How can a small protein grip a surface where greasy side chains lie among charged ones, and where helices sit beside a strand with backbone hydrogen bonds to satisfy? That is the problem an 83-residue minibinder faces on this target, a cytochrome from Enterobacteriaceae, or possibly one domain of it.

Target sequence: MTNETKPLTDFDQMMKDLSAENKPVEFGKYTFYVRPMTVAEYNIHTENDDKLSRDEETIFRCTMNKDGSQMFTNIEQVKLLNVQLRRVLIGNIAHLTLYIDPAVFEKK

Starting binder: SERRRRMRRVIRRIVEYVKDLIENPDINILLAIKFDSQEAAQALKDALGELFGDDPPDADVYKNPDGNEVFVAIEIYRRKRRR

Predicted structure:
């Protein structure tokens, strides 16, 4: 006897909703879509001391097609990106993941 | 000159905030701070370099090439103490 369907948890529904809000990032005539890291991905990123490897892995995981599917199917594709595109993608992913508005520091 | 004084004050406060984060041994941190200009972002990066000398936090300025967004992404690693 097996359950025919399982309802999505509130957490599963939240993750679906958030993926629909991926940020467009323009680079020349191309548009890339990025999402923030999850908590688990954040921990993996910040525990990796190899900046090149950690940035490539984060770009691989957090860069999406417009429809929300993962853009890269193989991390080797990320290694082919030019340096400026790498910087643009990783910077935007970091900004989405955790940022502080400098206005917080303008008051006392 | 008033705008310049305000920006220096904001930069100083951000640096003190980062200093407090580095003193926290419990977690690794990646955060970004958004600025209105590349000059302000660079000033923060420079101030972090001055405060920490030979061992600054990993901080870099990012600018979207087709947009107006400029930010500093800062990576702070939990300090490990050894004898």
């Amino acid at each position: 006897m097996t359950n025919e369907t399982k309802p999505l948890t509130d957490f599963d529904q939240m993750m679906k909703d958030l993926s629909a809000e991926n940020k467009p990032v323009e680079f020349g005539k191309y548009t890339f879509y990025v999402r923030p890291m999850t908590v688990a991905e954040y921990n993996i990123h910040t525990e990796n001391d190899d900046k090149l490897s950690r940035d490539e892995e984060t770009i691989f995981r957090c860069t999406m097609n417009k429809d929300g599917s993962q853009m890269f199917t193989n991390i080797e594709q990320v290694k082919l990106l030019n340096v400026q595109l790498r910087r643009v993608l990783i910077g935007n992913i970091a900004h989405l993941t955790l940022y502080i508005d400098p206005a917080v520091f303008e008051k006392k | 000159s008033e705008r310049r004084r305000r920006m220096r004050r904001v930069i100083r406060r951000i640096v003190e905030y980062v200093k407090d984060l580095i003193e926290n041994p419990d977690i690794n941190i990646l955060l970004a701070i958004k600025f209105d200009s590349q000059e302000a972002a660079q000033a923060l990066k420079d101030a972090l370099g001055e405060l920490f000398g030979d061992d600054p936090p990993d901080a870099d300025v990012y600018k979207n090439p087709d947009g107006n967004e400029v930010f500093v992404a800062i990576e702070i690693y939990r300090r490990k103490r050894r004898r």

All structures and outcomes here come from computational prediction, not measurement. Mutations are always in the binder, and each variant is compared with the reference, the best design so far.

## Variant 1

Binder Leu31 rests against target Leu98, while Ile27 and Gly53 make no lasting contact. Does I27K+L31F+G53S make the binder stick better?

Result: No, predicted binding stays roughly where it was, and the starting design remains the reference. Phe31 reaches target Ile100 as well as Leu98, and the other two positions stay uninvolved. The extra contact brings no evident benefit in this combination.

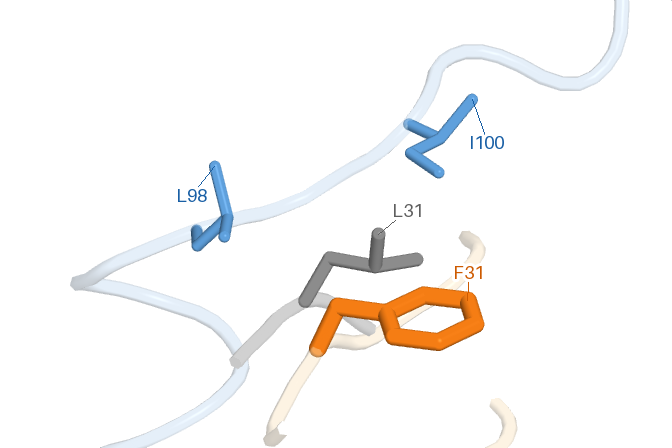
L31F beside target Leu98 and Ile100, with the old side chain gray, the new one orange and target residues blue. Only one of the repeated predictions is pictured each time, with dashes for its possible hydrogen bonds; some don't hold up in repeat predictions, and the text doesn't count them.

## Variant 2

Binder Ala32 touches target His95 and pairs its backbone with Leu98 and Ile100. Binder Glu75 hydrogen-bonds to target His45 and forms salt bridges with Lys51 and Arg54, close to the like-charged Asp55. Binder Lys63 has no steady partner. Would A32Y+K63Q+E75Q hold the target more firmly?

Result: No, far less firmly in the prediction. No reliable binding arrangement emerges. Tyrosine may be too bulky for the paired strands, though its effect is not isolated.

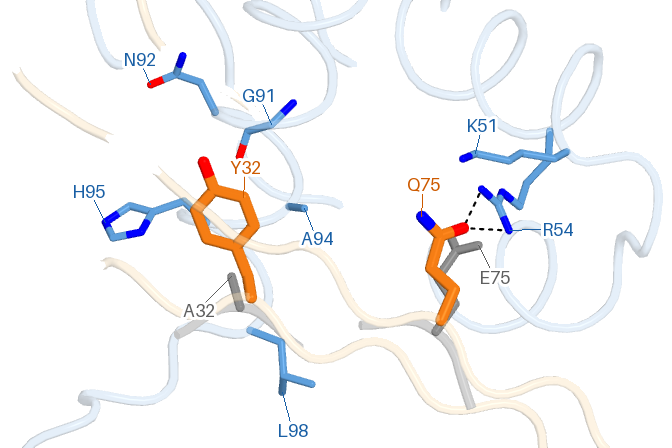
A32Y+E75Q with target residues including Lys51, Arg54, His95 and Leu98.

## Variant 3

Binder Tyr17 lies against target Ile100 and Phe105. Binder Tyr77 touches and hydrogen-bonds to target Arg54, also a partner of Glu75. With Y17I+E75Q+Y77R, would binding remain the same?

Result: No, it is predicted to fall sharply. The binder cannot be placed with confidence. Lost aromatic packing, or repulsion between Arg77 and target Arg54, could be responsible.

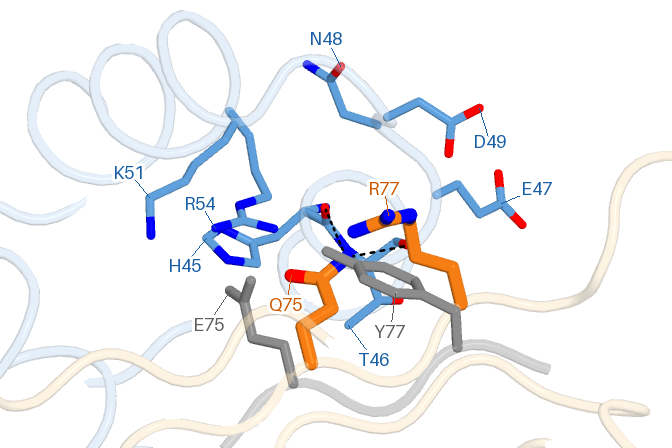
E75Q+Y77R with target residues including His45, Lys51 and Arg54.

## Variant 4

Binder Tyr62 covers target Arg87, Ile90 and Gly91. Binder Glu75 has its salt bridges near target Asp55, and binder Arg78 has no regular contact. Judge Y62L+E75Q+R78H: does binding drop?

Result: No, predicted binding climbs, and this becomes the reference. Leu62 sits against target Val88 and Gly91, Gln75 hydrogen-bonds to target His45 and Asp55, and His78 stays free. A better hydrophobic fit and relief of charge repulsion may both contribute.

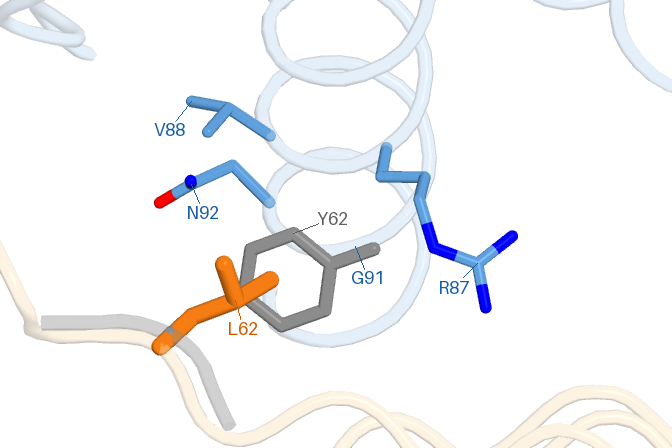
Y62L near target Arg87, Val88, Gly91 and Asn92, with the old binder overlaid on the new pose.

## Variant 5

Binder Leu30 touches target His45 and Ala94, and its backbone bonds to Tyr42. Binder Ala32 holds the strand pairing beside target His95 and Tyr99, and binder Ala73 meets target Gly91. Imagine L30F+A32Q+A73E: how would affinity compare?

Result: Predicted affinity is far lower than the reference's, with no dependable model of the complex. All three side chains grow, which suggests crowding.

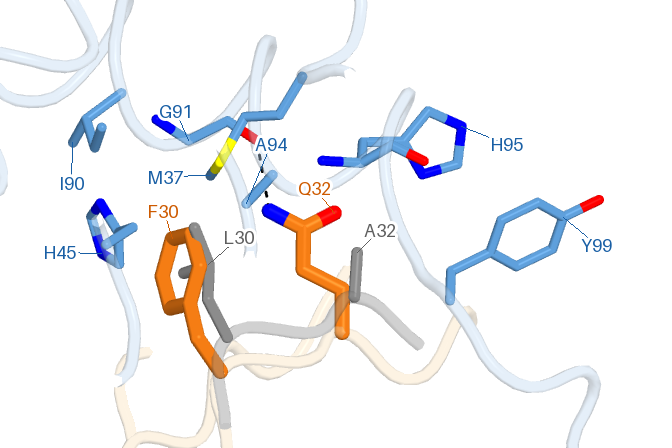
L30F+A32Q with target residues including His45, Ala94, His95 and Tyr99.

## Variant 6

Binder Phe71 lies across target Gly91, Asn92 and His95, while binder Tyr77 leans on target Arg54. Does F71D+Y77N make the binder stick better?

Result: No, it makes predicted binding worse. Asp71 only grazes target Gly91 and His95. Asn77 bonds to the target backbone at Thr46 and Asn48 and touches Asp49, apparently too little to offset the lost rings.

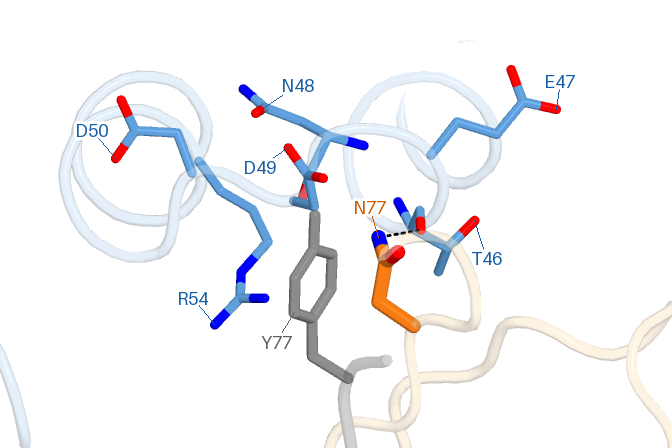
Y77N with target residues including Thr46, Asn48, Asp49 and Arg54.

## Variant 7

Binder Leu30 nestles against target His45 and Ala94, and binder Tyr77 against target Arg54. Would L30E+Y77D give a firmer hold?

Result: No, the computed hold is far weaker, and the binder's position is uncertain. Burying a charge in place of leucine is a plausible cost.

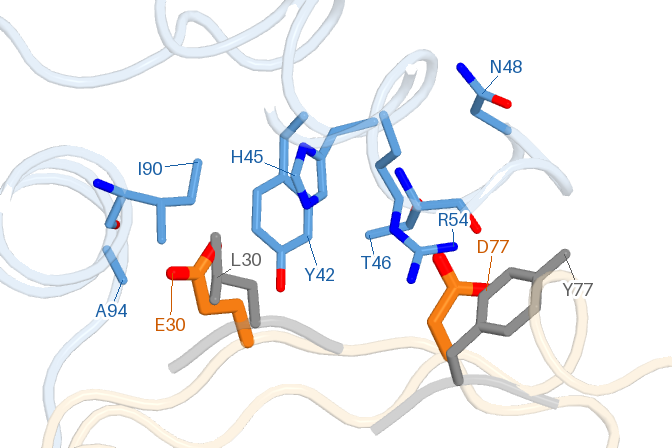
L30E+Y77D overlaid on the reference pose, near target Tyr42, His45, Arg54 and Ala94.

## Variant 8

Binder Ile29 contacts target Leu98, and binder Phe71 covers the target helix around Gly91. If I29V+F71A were the only difference, would binding remain the same?

Result: No, a large decrease is expected. Val29 merely brushes target Tyr42, and Ala71 hardly reaches target His95. Both shorter side chains probably leave gaps.

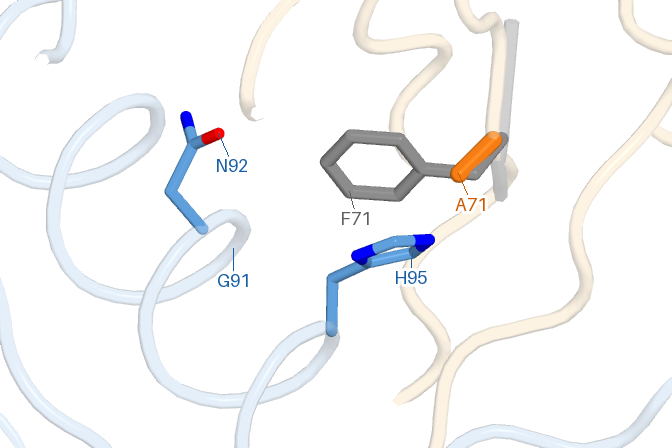
F71A beside target Gly91, Asn92 and His95.

## Variant 9

Binder Arg13 touches target Phe105 and Lys108 and bonds to the Phe105 backbone. Binder Asn28 bonds to the backbone of target Thr46, and binder Phe71 spans target Gly91, Asn92 and His95. Does binding drop with R13L+N28S+F71N?

Result: Yes, modelled binding drops steeply. Leu13 and Ser28 still touch target Phe105 and Thr46, respectively, but lose their hydrogen bonds. Asn71 keeps only target His95, where a new hydrogen bond seems poor compensation.

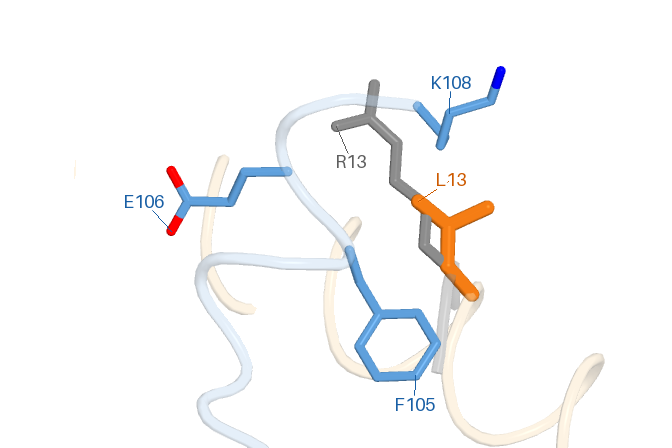
R13L beside target Phe105, Glu106 and Lys108.

## Variant 10

Binder Tyr17 meets target Ile100 and Phe105, binder Leu62 meets target Val88 and Gly91, and binder Gln75 bonds to target His45 and Asp55. How would affinity compare with Y17F+L62K+Q75E?

Result: Expected affinity is much lower, and no trustworthy arrangement appears. Lysine may suit the nonpolar patch poorly, while glutamate could restore repulsion with target Asp55.

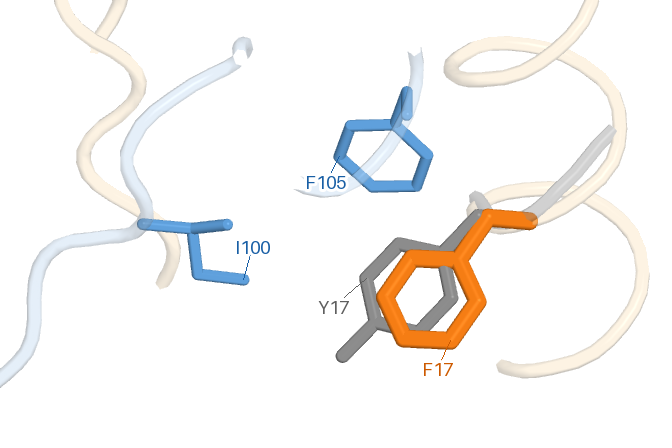
Y17F overlaid on the reference pose, beside target Ile100 and Phe105.

## Variant 11

Binder Leu30 contacts target His45 and Ala94, and binder Asp58 forms a salt bridge with target Lys51. Does L30R+D58Q improve the grip?

Result: No, predicted binding is far worse, with no settled position for the binder. Arginine probably fits leucine's niche badly, and glutamine cannot keep the salt bridge.

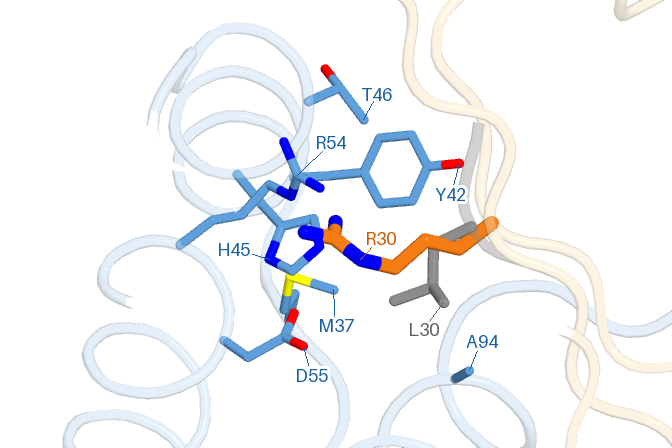
L30R overlaid on the reference pose, near target Tyr42, His45, Arg54 and Ala94.

## Variant 12

Binder Arg13 bonds to the backbone of target Phe105, binder Leu62 touches target Val88 and Gly91, and binder Tyr77 touches target Arg54. Would R13F+L62F+Y77K hold on more firmly?

Result: No, much less firmly as modelled. The complex is too uncertain for contacts to explain why, though a phenylalanine side chain cannot replace arginine's hydrogen bond.

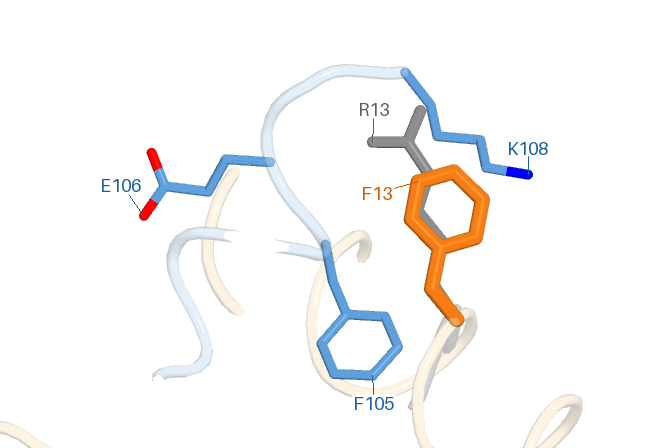
R13F overlaid on the reference pose, beside target Phe105, Glu106 and Lys108.

## Variant 13

Binder Ile33 rests on target Pro102. Binder Asn64 skims target His95, on the helix covered by binder Phe71. Would I33L+N64L+F71E leave binding the same?

Result: No, computed binding decreases greatly. Leu33 keeps target Pro102, Leu64 grazes target Asn92 and His95, and Glu71 lies against target Gly91 and His95. Stripping water from that carboxylate is probably costly.

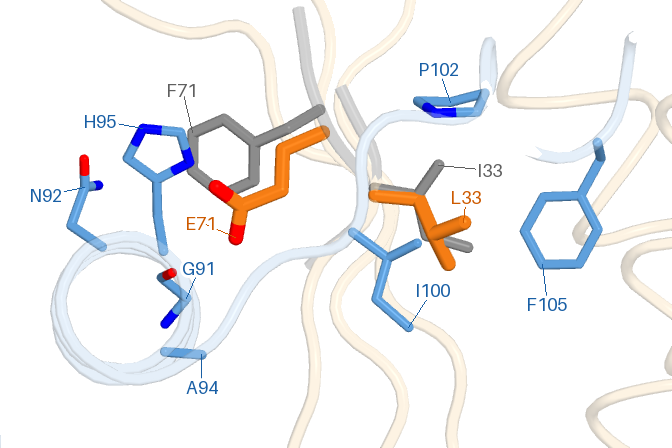
I33L+F71E with target residues including Gly91, His95 and Pro102.

## Variant 14

Binder Leu62 sits on target Val88 and Gly91, while binder Asp66 just reaches target Lys23 and Pro24. Judge L62D+D66E: does binding drop?

Result: Yes, predicted binding drops a long way. Asp62 has only glancing contact with target Asn92, as does Glu66 with target Lys23. Losing leucine's hydrophobic packing is the likelier cause.

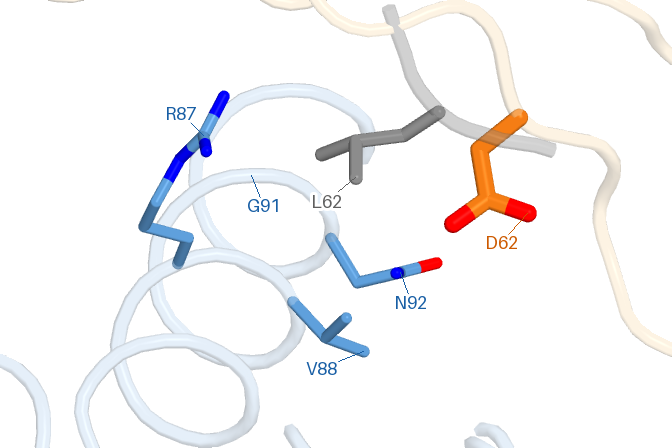
L62D beside target Arg87, Val88, Gly91 and Asn92.

## Variant 15

Binder Asp66 brushes target Lys23 and Pro24, and binder Gln75 hydrogen-bonds to target His45 and Asp55. Imagine D66A+Q75H: how would affinity compare?

Result: Predicted affinity is far higher, making this the reference. Ala66 settles against target Pro24 and Glu26, and His75 against target Ile90. Binder Asn64 gains a hydrogen bond to the backbone of target Pro24. Removing a negative charge near target Glu26 may let the loop approach, although neither mutation is tested alone.

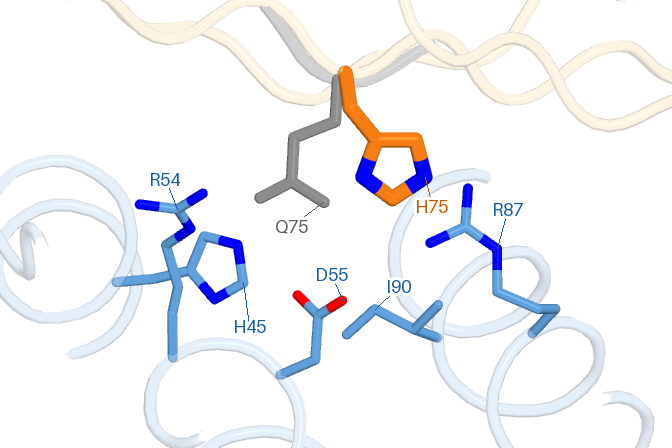
Q75H with target His45, Arg54, Asp55, Arg87 and Ile90.

## Variant 16

Binder Leu31 contacts target Leu98, and binder His75 contacts target Ile90. Binder Lys34 only skims target His95, Ile100 and Pro102. Does L31F+K34P+H75Q make the binder stick better?

Result: Yes, predicted binding improves, and all three mutations are kept. Phe31 covers target Leu98 and Ile100, Pro34 fits against target Tyr99, Asp101 and Pro102, and Gln75 lightly touches target His45, Arg54 and Asp55. Broader packing along the strand probably helps, and histidine at binder position 75 appears dispensable.

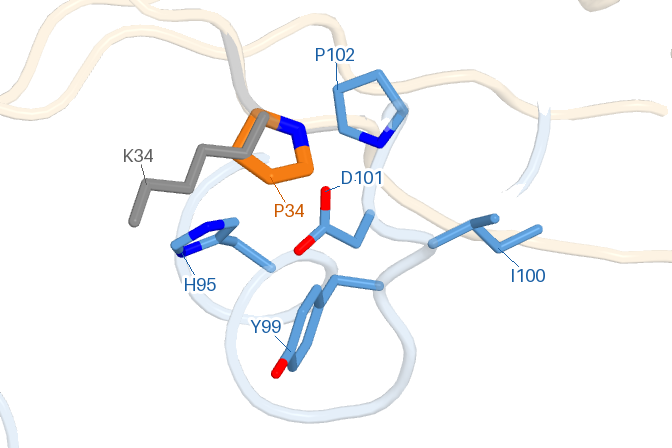
K34P with target His95, Tyr99, Ile100, Asp101 and Pro102.

## Which design comes out best?

Variant 16 does, carrying L31F+K34P+Y62L+D66A+E75Q+R78H. It is predicted to bind far better than the starting design, with a confidently modelled interface.

Final binder: SERRRRMRRVIRRIVEYVKDLIENPDINILFAIPFDSQEAAQALKDALGELFGDDPPDADVLKNPAGNEVFVAIQIYHRKRRR

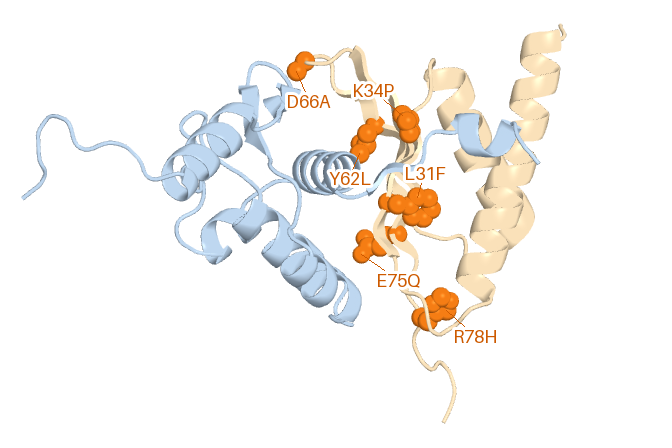
The final complex, with the target pale blue, the binder pale orange and side chains that differ from the start as orange spheres.

## What does this target want from a binder?

The predictions favor a binder strand that pairs with target Leu98 and Ile100, with a small Ala32 flanked by nonpolar Leu30, Phe31, Ile33 and Pro34. On the binder helix, Val10, Ile14 and Tyr17 surround target Phe105, while binder Arg13 bonds to its backbone.

Against the target helix from Val88 to His95, they favor the binder's aliphatic Leu62 and aromatic Phe71. Toward the edges, they favor a small uncharged residue at binder position 66, neutral glutamine or histidine at 75, and tyrosine at 77.

They disfavor charge at binder positions 30, 62 and 71, bulk at 32, and loss of the ring at 71 or the hydrogen bond at 13. Because every variant combines mutations, these preferences remain inferences.